# Fitting an antibody Fv to a helical face of an ImmA/IrrE peptidase

The binder covers two helices and the connecting loop on an ImmA/IrrE family metallo-endopeptidase from Prevotellaceae. One helix presents a methionine and a cluster of arginines, while the other mixes exposed leucines with polar and acidic side chains.

Target sequence: MTEQEIYIDRYDWTVHVMYDVHAKDAMKIRRHLRDLGCSGIPLEDACNLVLEGEANKGITYSNVDVRKSVVVIGWTTSKAECMNSLSHEMLHVVQHISEQFLINMYGEEACYLLGGLVQACYRRKG

Starting Fv: VH: QVQLQESGPGLVKPSQTLSLTCSFSGFSLSTSGYFVGWIRQPSGKGLEWLAHIHSKDIIQYNPSLKSRLTISKDTSKNQVSLKITSVTAADTAVYFCARLSVYNWAFDSWGQGTLVTVSS VL: DIQMTQSTSSLSASVGDRVTITCRASQSISKELNWYQQKPGKAVKLLIYWASTLASGVPSRFSGSGSGTDYTLTISSLQQEDFATYFCQQAYDYPLTFGQGTKLEIK

Predicted structure:
Amino acid sequence: MTEQEIYIDRYDWTVHVMYDVHAKDAMKIRRHLRDLGCSGIPLEDACNLVLEGEANKGITYSNVDVRKSVVVIGWTTSKAECMNSLSHEMLHVVQHISEQFLINMYGEEACYLLGGLVQACYRRKG
Amino acid sequence: QVQLQESGPGLVKPSQTLSLTCSFSGFSLSTSGYFVGWIRQPSGKGLEWLAHIHSKDIIQYNPSLKSRLTISKDTSKNQVSLKITSVTAADTAVYFCARLSVYNWAFDSWGQGTLVTVSS
Amino acid sequence: DIQMTQSTSSLSASVGDRVTITCRASQSISKELNWYQQKPGKAVKLLIYWASTLASGVPSRFSGSGSGTDYTLTISSLQQEDFATYFCQQAYDYPLTFGQGTKLEIK
């Protein structure tokens, strides 16, 4: 498992990304989600998804009170599948920030935010 | 009701292999959500986690004992087994099996334990 | 490895007393701390998980607190059935580790 923190200065928002997640990483994934305030059924579902080898469906959890997101990207057999999962989860991060800062999801600010996040992930992963 | 029961040899000679079996009911390892694991307690001492196994064959061993441990499951019989090779007197303990929840990594159901003595 | 230390090995108290049992981790464990009760001849019982969450079926006189490295189990009004040994366990990182135990004796 590889980890990255991306700080978004404009919104004072931190994105913690975990890549190449396998079933053995479930204990650590659970801890990150719980520390961010995830509990109950959503936390159990996330843990089971990791243990079942389904983490490539992606997990994004945000706590708007501390302006932090956790993103889980499962291991994949191709870069194309990885980029698909990563782009999907980063759009969820953009949506969560947009709800908090009232960003127009049909405007260029959301597009640049998404592009910046994906670019930061590609430089680390790529 | 969730129940776990340990079965073991009682007495094992030094250098032999200790084999333990946990039989459980009230849940299954055919679905996710739980591990079944082994913890031991030497007389008058604390608890030591040994190993656990998940329905997807995800196994974790205590690194201090990993070279001597083998954990396996038989899902159709609701059984989990532990083998410890090359035993010494230091392996004399009460051995517990317990269910570990993925929700909190807590052992939420335990057997009553079985004493294993390693002696000539 | 994360060492869990219960500095008190034995504690005497009377029925009705408020009792506190302490547990210290060798590093911060982010409230990944579970408490167990062990009685002779009985299966071990989970009391508390995540430092402060009461397990199902556990009497409300039990409570847990703490953060970082320092954690406590409290029994608000000790009952006769609470005579037991109490263990903490960290769930922060492998290997899973337990405290040495605190034996609670009724005066």
């Amino acid at each position: 498992m590889t980890e990255q923190e991306i700080y978004i200065d404009r919104y004072d928002w931190t994105v913690h990304v975990m890549y190449d997640v396998h079933a053995k990483d479930a204990m650590k994934i659970r801890r990150h989600l719980r520390d961010l305030g995830c509990s109950g059924i959503p936390l159990e579902d996330a843990c089971n998804l990791v243990l079942e080898g389904e983490a490539n469906k992606g997990i994004t959890y945000s706590n708007v009170d501390v302006r932090k997101s956790v993103v889980v990207i499962g291991w994949t057999t191709s870069k194309a599948e990885c980029m698909n999962s990563l782009s999907h989860e980063m759009l969820h991060v953009v949506q969560h920030i947009s709800e908090q800062f009232l960003i127009n999801m049909y405007g260029e600010e959301a597009c640049y935010l998404l592009g910046g996040l994906v670019q930061a992930c590609y430089r680390r992963k790529g | 009701q969730v129940q776990l029961q340990e079965s073991g040899p009682g007495l094992v000679k030094p250098s032999q292999t200790l084999s333990l079996t946990c039989s459980f009911s009230g849940f299954s390892l055919s679905t996710s959500g739980y591990f079944v694991g082994w913890i031991r307690q030497p007389s008058g001492k604390g608890l030591e986690w040994l190993a656990h196994i998940h329905s997807k064959d995800i196994i974790q061993y205590n690194p201090s004992l990993k070279s001597r441990l083998t954990i396996s499951k038989d899902t159709s019989k609701n059984q989990v087994s532990l083998k410890i090779t090359s035993v010494t007197a230091a392996d004399t303990a009460v051995y517990f099996c317990a269910r570990l929840s993925v929700y909190n990594w807590a052992f939420d159901s335990w057997g009553q334990g079985t004493l294993v003595t390693v002696s000539s | 490895d994360i060492q869990m230390t219960q500095s008190t090995s034995s504690l005497s108290a009377s029925v009705g007393d408020r009792v506190t049992i302490t547990c210290r981790a060798s590093q911060s464990i982010s409230k990944e701390l579970n408490w167990y009760q062990q009685k002779p001849g009985k299966a071990v019982k989970l009391l508390i998980y995540w430092a402060s969450t009461l397990a199902s079926g556990v009497p409300s006189r039990f409570s847990g607190s703490g953060s970082g490295t320092d954690y406590t189990l409290t029994i608000s009004s000790l009952q006769q059935e609470d005579f037991a040994t109490y263990f903490c366990q960290q769930a922060y990182d492998y290997p899973l580790t337990f405290g040495q135990g605190t034996k609670l004796e009724i005066k």

All structures and outcomes here are computed predictions, untested by experiment. Binder residues are labelled heavy or light, and numbering runs sequentially along each chain, with no antibody scheme applied.

## Round 1: light Ala91Ile

For light Ala91Ile, the predicted binding verdict is strongly unfavorable. The alanine backbone hydrogen-bonds to target Arg30, whereas the isoleucine variant cannot be placed reliably on the target. A bulky, branched side chain probably does not fit here.

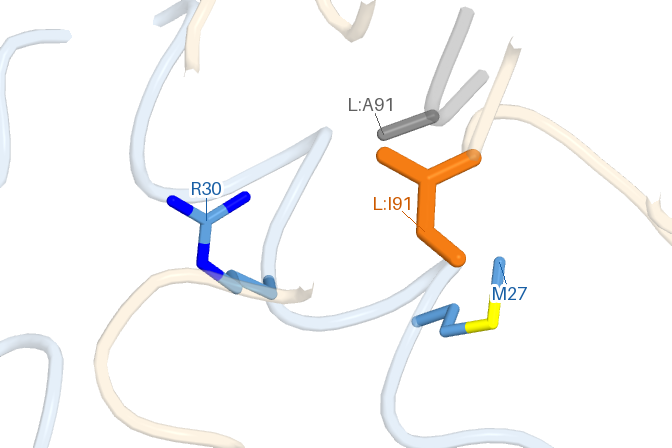
Light Ala91Ile near target Met27 and Arg30, with the old side chain gray, the new one orange and target residues blue. Only one of the repeated predictions is pictured each time, with dashes for its possible hydrogen bonds; only those that persist from model to model count as bonds in the text.

## Round 2: heavy Trp105Tyr

Modelled engagement of the target intensifies with heavy Trp105Tyr, and this variant becomes the reference, the best design so far. Tyrosine keeps tryptophan's packing against target Met27 and Arg30 but gives up Ala26. The smaller ring may sit more comfortably, though the contacts alone do not explain the gain.

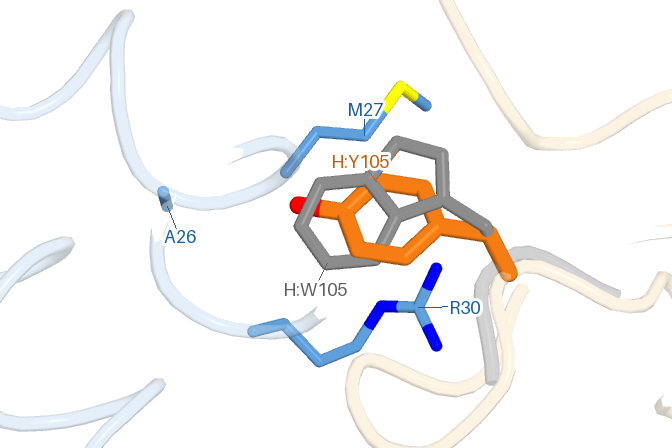
Heavy Trp105Tyr beside target Ala26, Met27 and Arg30.

## Round 3: heavy Ile58Val and Gln60Glu

Heavy Ile58Val plus Gln60Glu versus the reference: the predicted advantage goes to the variant, and both edits carry forward. Valine rests against target Ala23 and Leu51 as isoleucine does, and heavy position 60 still only grazes target Lys24. Glutamate could attract that lysine, but neither edit can be credited separately.

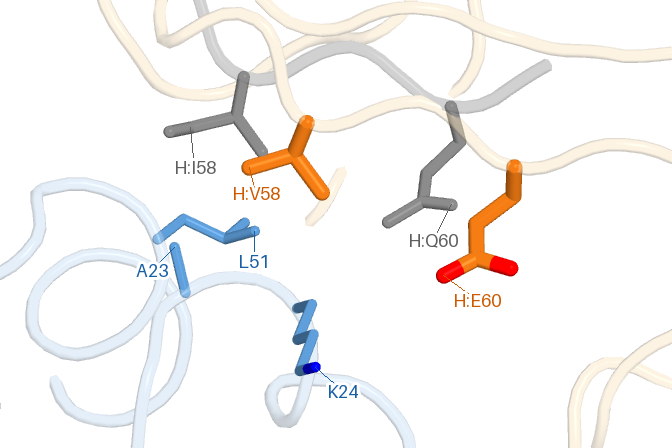
Heavy Ile58Val and Gln60Glu with target Ala23, Lys24 and Leu51.

## Round 4: heavy His54Tyr

With heavy His54Tyr, the modelled association improves, and the edit is kept. Histidine contacts only target Leu51, while tyrosine also lies against Glu52 and hydrogen-bonds to Asn48. The heavy Gly33 backbone gains a bond to that asparagine too. The longer side chain seems to link the hydrophobic patch to its polar rim.

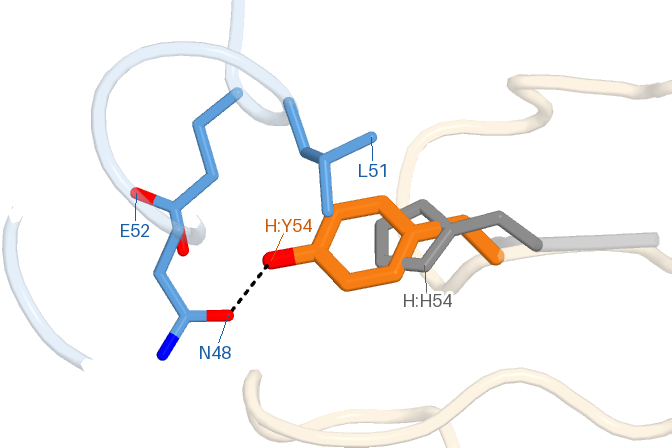
Heavy His54Tyr beside target Asn48, Leu51 and Glu52.

## Round 5: heavy Ser32Asn and Tyr103Glu

Predicted binding after heavy Ser32Asn and Tyr103Glu is about the same, so neither is kept. Asparagine touches target Asn48 just as serine does. Glutamate retains the backbone bond to target Arg30 and the packing on Leu43, but loses tyrosine's hold on Gly40 and brings a like charge near Glu44. The contacts do not show why these apparent costs are tolerated.

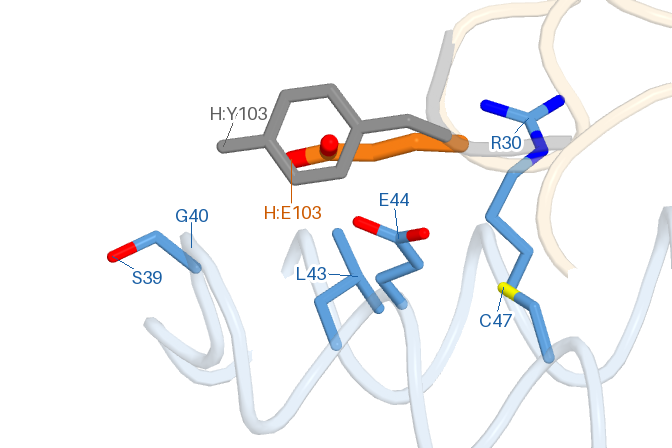
Heavy Tyr103Glu among target Arg30, Gly40, Leu43 and Glu44.

## Round 6: heavy Val102Thr

Looking at heavy Val102Thr, the computed verdict is neutral, and valine stays. Threonine keeps target Leu51, drops Cys47, and hydrogen-bonds to Asn48 and, through its backbone, Arg30. Meanwhile heavy Gly33 and Tyr54 lose their bonds to target Asn48, so the gains and losses plausibly cancel.

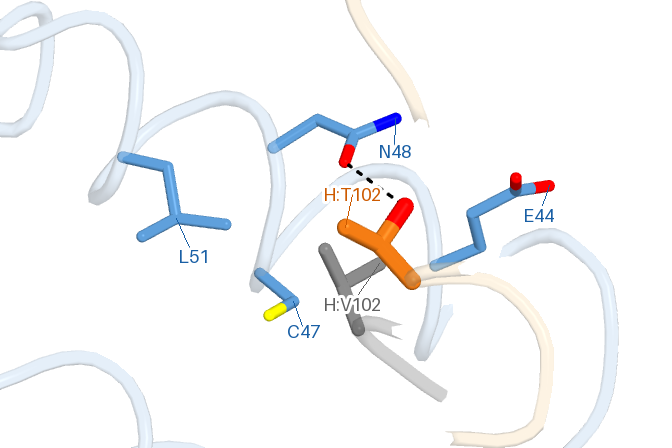
Heavy Val102Thr near target Cys47, Asn48 and Leu51.

## Round 7: light Leu96Lys

Predicted engagement by the light Leu96Lys variant wanes sharply, and the reference stands. Both side chains touch target Met27, but lysine brings a charge with no evident partner, probably at a high cost in lost hydration. The heavy chain also loses hydrogen bonds to target Asn48.

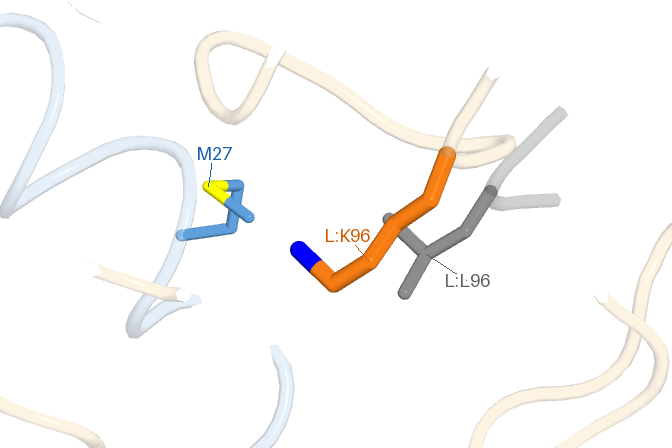
Light Leu96Lys next to target Met27.

## Round 8: light Tyr92Arg

Light Tyr92Arg against the reference is a predicted tie, so tyrosine remains. Both residues pack against and hydrogen-bond to target Arg31. Arginine adds a salt bridge to target Asp35, but its charge also sits close to Arg31, and that repulsion may offset the benefit.

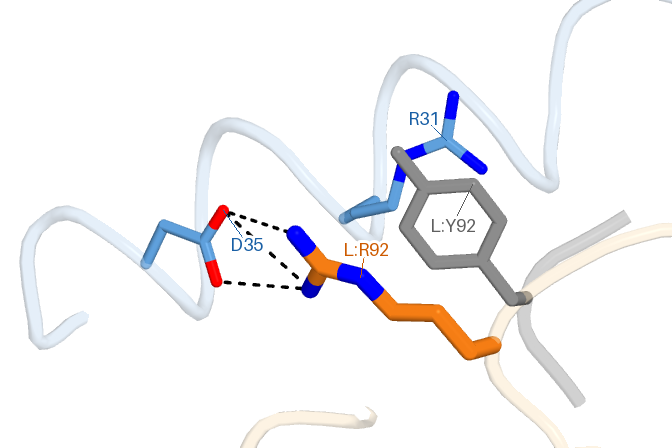
Light Tyr92Arg with target Arg31 and Asp35.

## Round 9: heavy Gly33Tyr

With heavy Gly33Tyr, the computed association seems to hold, leaving the reference unchanged. Glycine's backbone bond to target Asn48 gives way to packing across Glu44, Asp45 and Asn48, plus a hydrogen bond to Asp45. Covering these polar residues may earn little because water already satisfies them.

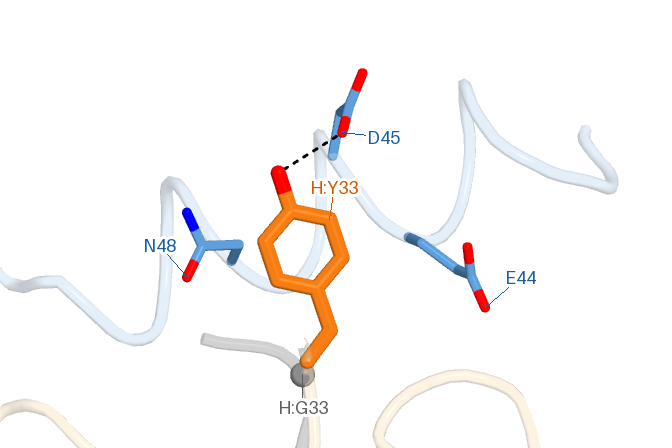
Heavy Gly33Tyr beside target Glu44, Asp45 and Asn48.

## Round 10: heavy Ser32Gly

Binding after heavy Ser32Gly is predicted to be stronger, and the edit joins the reference. Serine leans on target Asn48, whereas glycine hardly reaches it, so direct contacts do not account for the result. Glycine's backbone freedom might let CDR-H1 settle more easily.

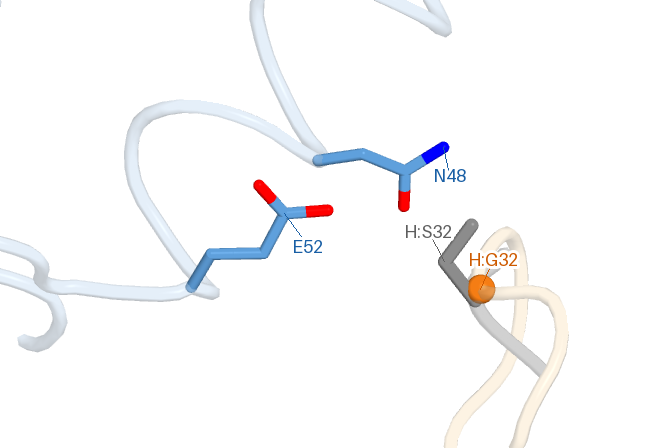
Heavy Ser32Gly near target Asn48 and Glu52.

## Round 11: heavy Val102Gly

The predicted verdict on heavy Val102Gly is unfavorable. Valine covers target Cys47 and Leu51, while glycine merely brushes Arg30 and Cys47. Since the similarly shaped threonine is tolerated, this position appears to need some bulk, and valine is retained.

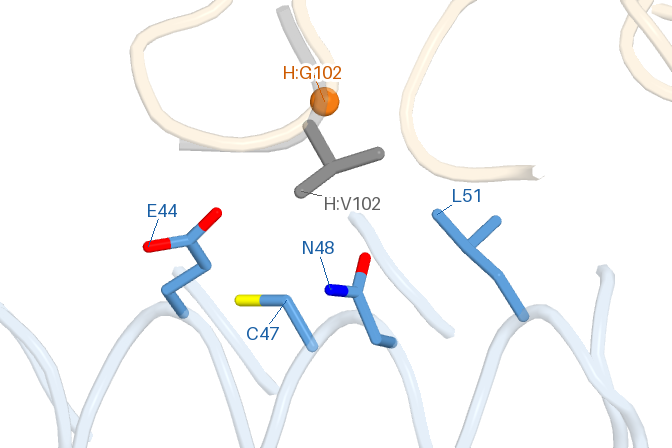
Heavy Val102Gly with target Cys47, Asn48 and Leu51.

## Round 12: heavy Phe35Tyr

Modelled engagement weakens with heavy Phe35Tyr, so the edit is dropped. Either ring meets target Leu51, but in the variant heavy Val58 loses that leucine and heavy Tyr54 stops packing against target Glu52. Accommodating the extra hydroxyl may shift these neighbors.

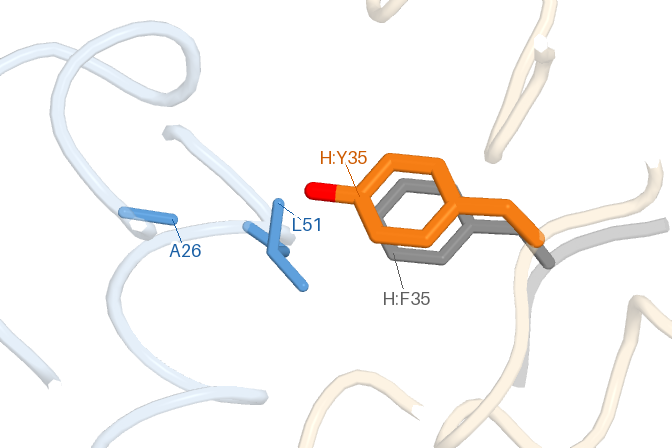
Heavy Phe35Tyr near target Ala26 and Leu51.

## Round 13: light Trp50Asp

Light Trp50Asp versus the reference: predicted binding favors the reference. Tryptophan lies against target Arg34 and Leu43, and aspartate replaces this with a salt bridge to Arg34. The charge pair apparently cannot repay the loss of a broad aromatic surface.

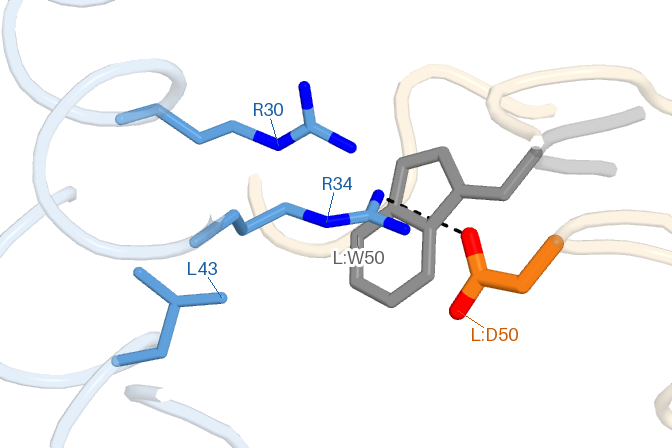
Light Trp50Asp among target Arg30, Arg34 and Leu43.

## Round 14: heavy Tyr103His

With heavy Tyr103His, the modelled association deteriorates, and tyrosine stays. Histidine preserves the contacts with target Arg30 and Leu43 but loses Gly40 and Glu44. That is an incomplete explanation, because glutamate gives up similar contacts in round 5 and ties, albeit with a second edit and an earlier reference.

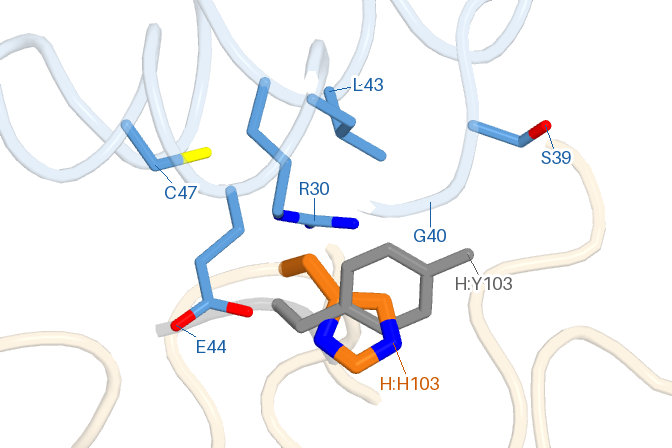
Heavy Tyr103His among target Arg30, Gly40, Leu43 and Glu44.

## Round 15: heavy Gly33Asp and Val58Thr

Expected binding after heavy Gly33Asp and Val58Thr is weaker, and neither is adopted. Aspartate loses glycine's backbone bond to target Asn48 and finds no lasting partner. Threonine keeps target Ala23 but trades packing on Leu51 for a bond to its backbone. Either added charge near an acidic helix or lost hydrophobic contact could be responsible.

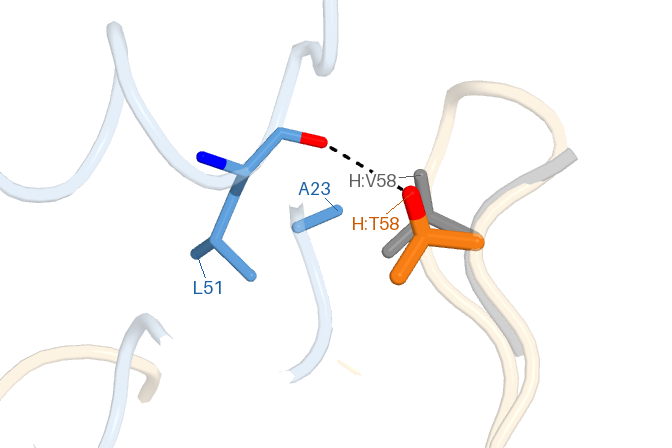
Heavy Val58Thr beside target Ala23 and Leu51.

## The best design and what this target wants

The round 10 variant ranks highest, with predicted binding far better than the start. It carries heavy Ser32Gly, His54Tyr, Ile58Val, Gln60Glu and Trp105Tyr, with the light chain unchanged.

Final Fv: VH: QVQLQESGPGLVKPSQTLSLTCSFSGFSLSTGGYFVGWIRQPSGKGLEWLAHIYSKDVIEYNPSLKSRLTISKDTSKNQVSLKITSVTAADTAVYFCARLSVYNYAFDSWGQGTLVTVSS VL: DIQMTQSTSSLSASVGDRVTITCRASQSISKELNWYQQKPGKAVKLLIYWASTLASGVPSRFSGSGSGTDYTLTISSLQQEDFATYFCQQAYDYPLTFGQGTKLEIK

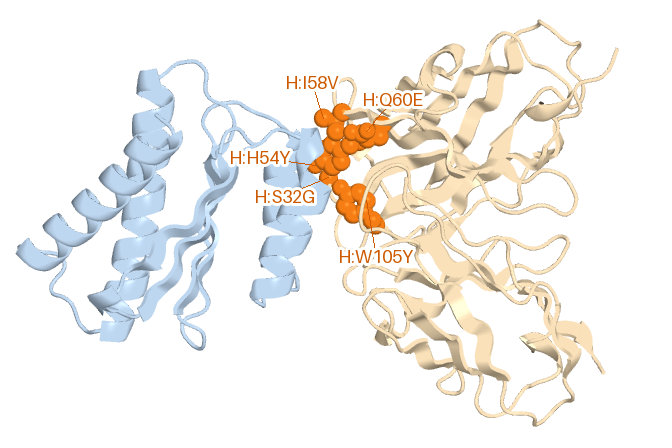
The final complex, with the target pale blue, the binder pale orange and side chains that differ from the start as orange spheres.

The predictions favor a largely hydrophobic collar around target Leu51: phenylalanine at heavy 35, valine at heavy 58 (tested alongside heavy Glu60), a small branched residue at heavy 102, and a tyrosine at heavy 54 that also reaches target Asn48. Nearby, glycine is preferred at heavy 32.

Toward the arginine-rich helix, they favor heavy Tyr105 against target Met27 and Arg30, and light Trp50 across target Arg34 and Leu43. Light Glu32, Tyr92 and Tyr94 meet target Arg30, Arg31 and Met27 respectively, while heavy Tyr103 reaches the connecting loop.

Above all, the predictions argue against branched bulk at light 91 and a positive charge at light 96. They also disfavor stripping the side chain from heavy 102, adding a hydroxyl at heavy 35, histidine at heavy 103, and exchanging the ring at light 50 for a salt bridge.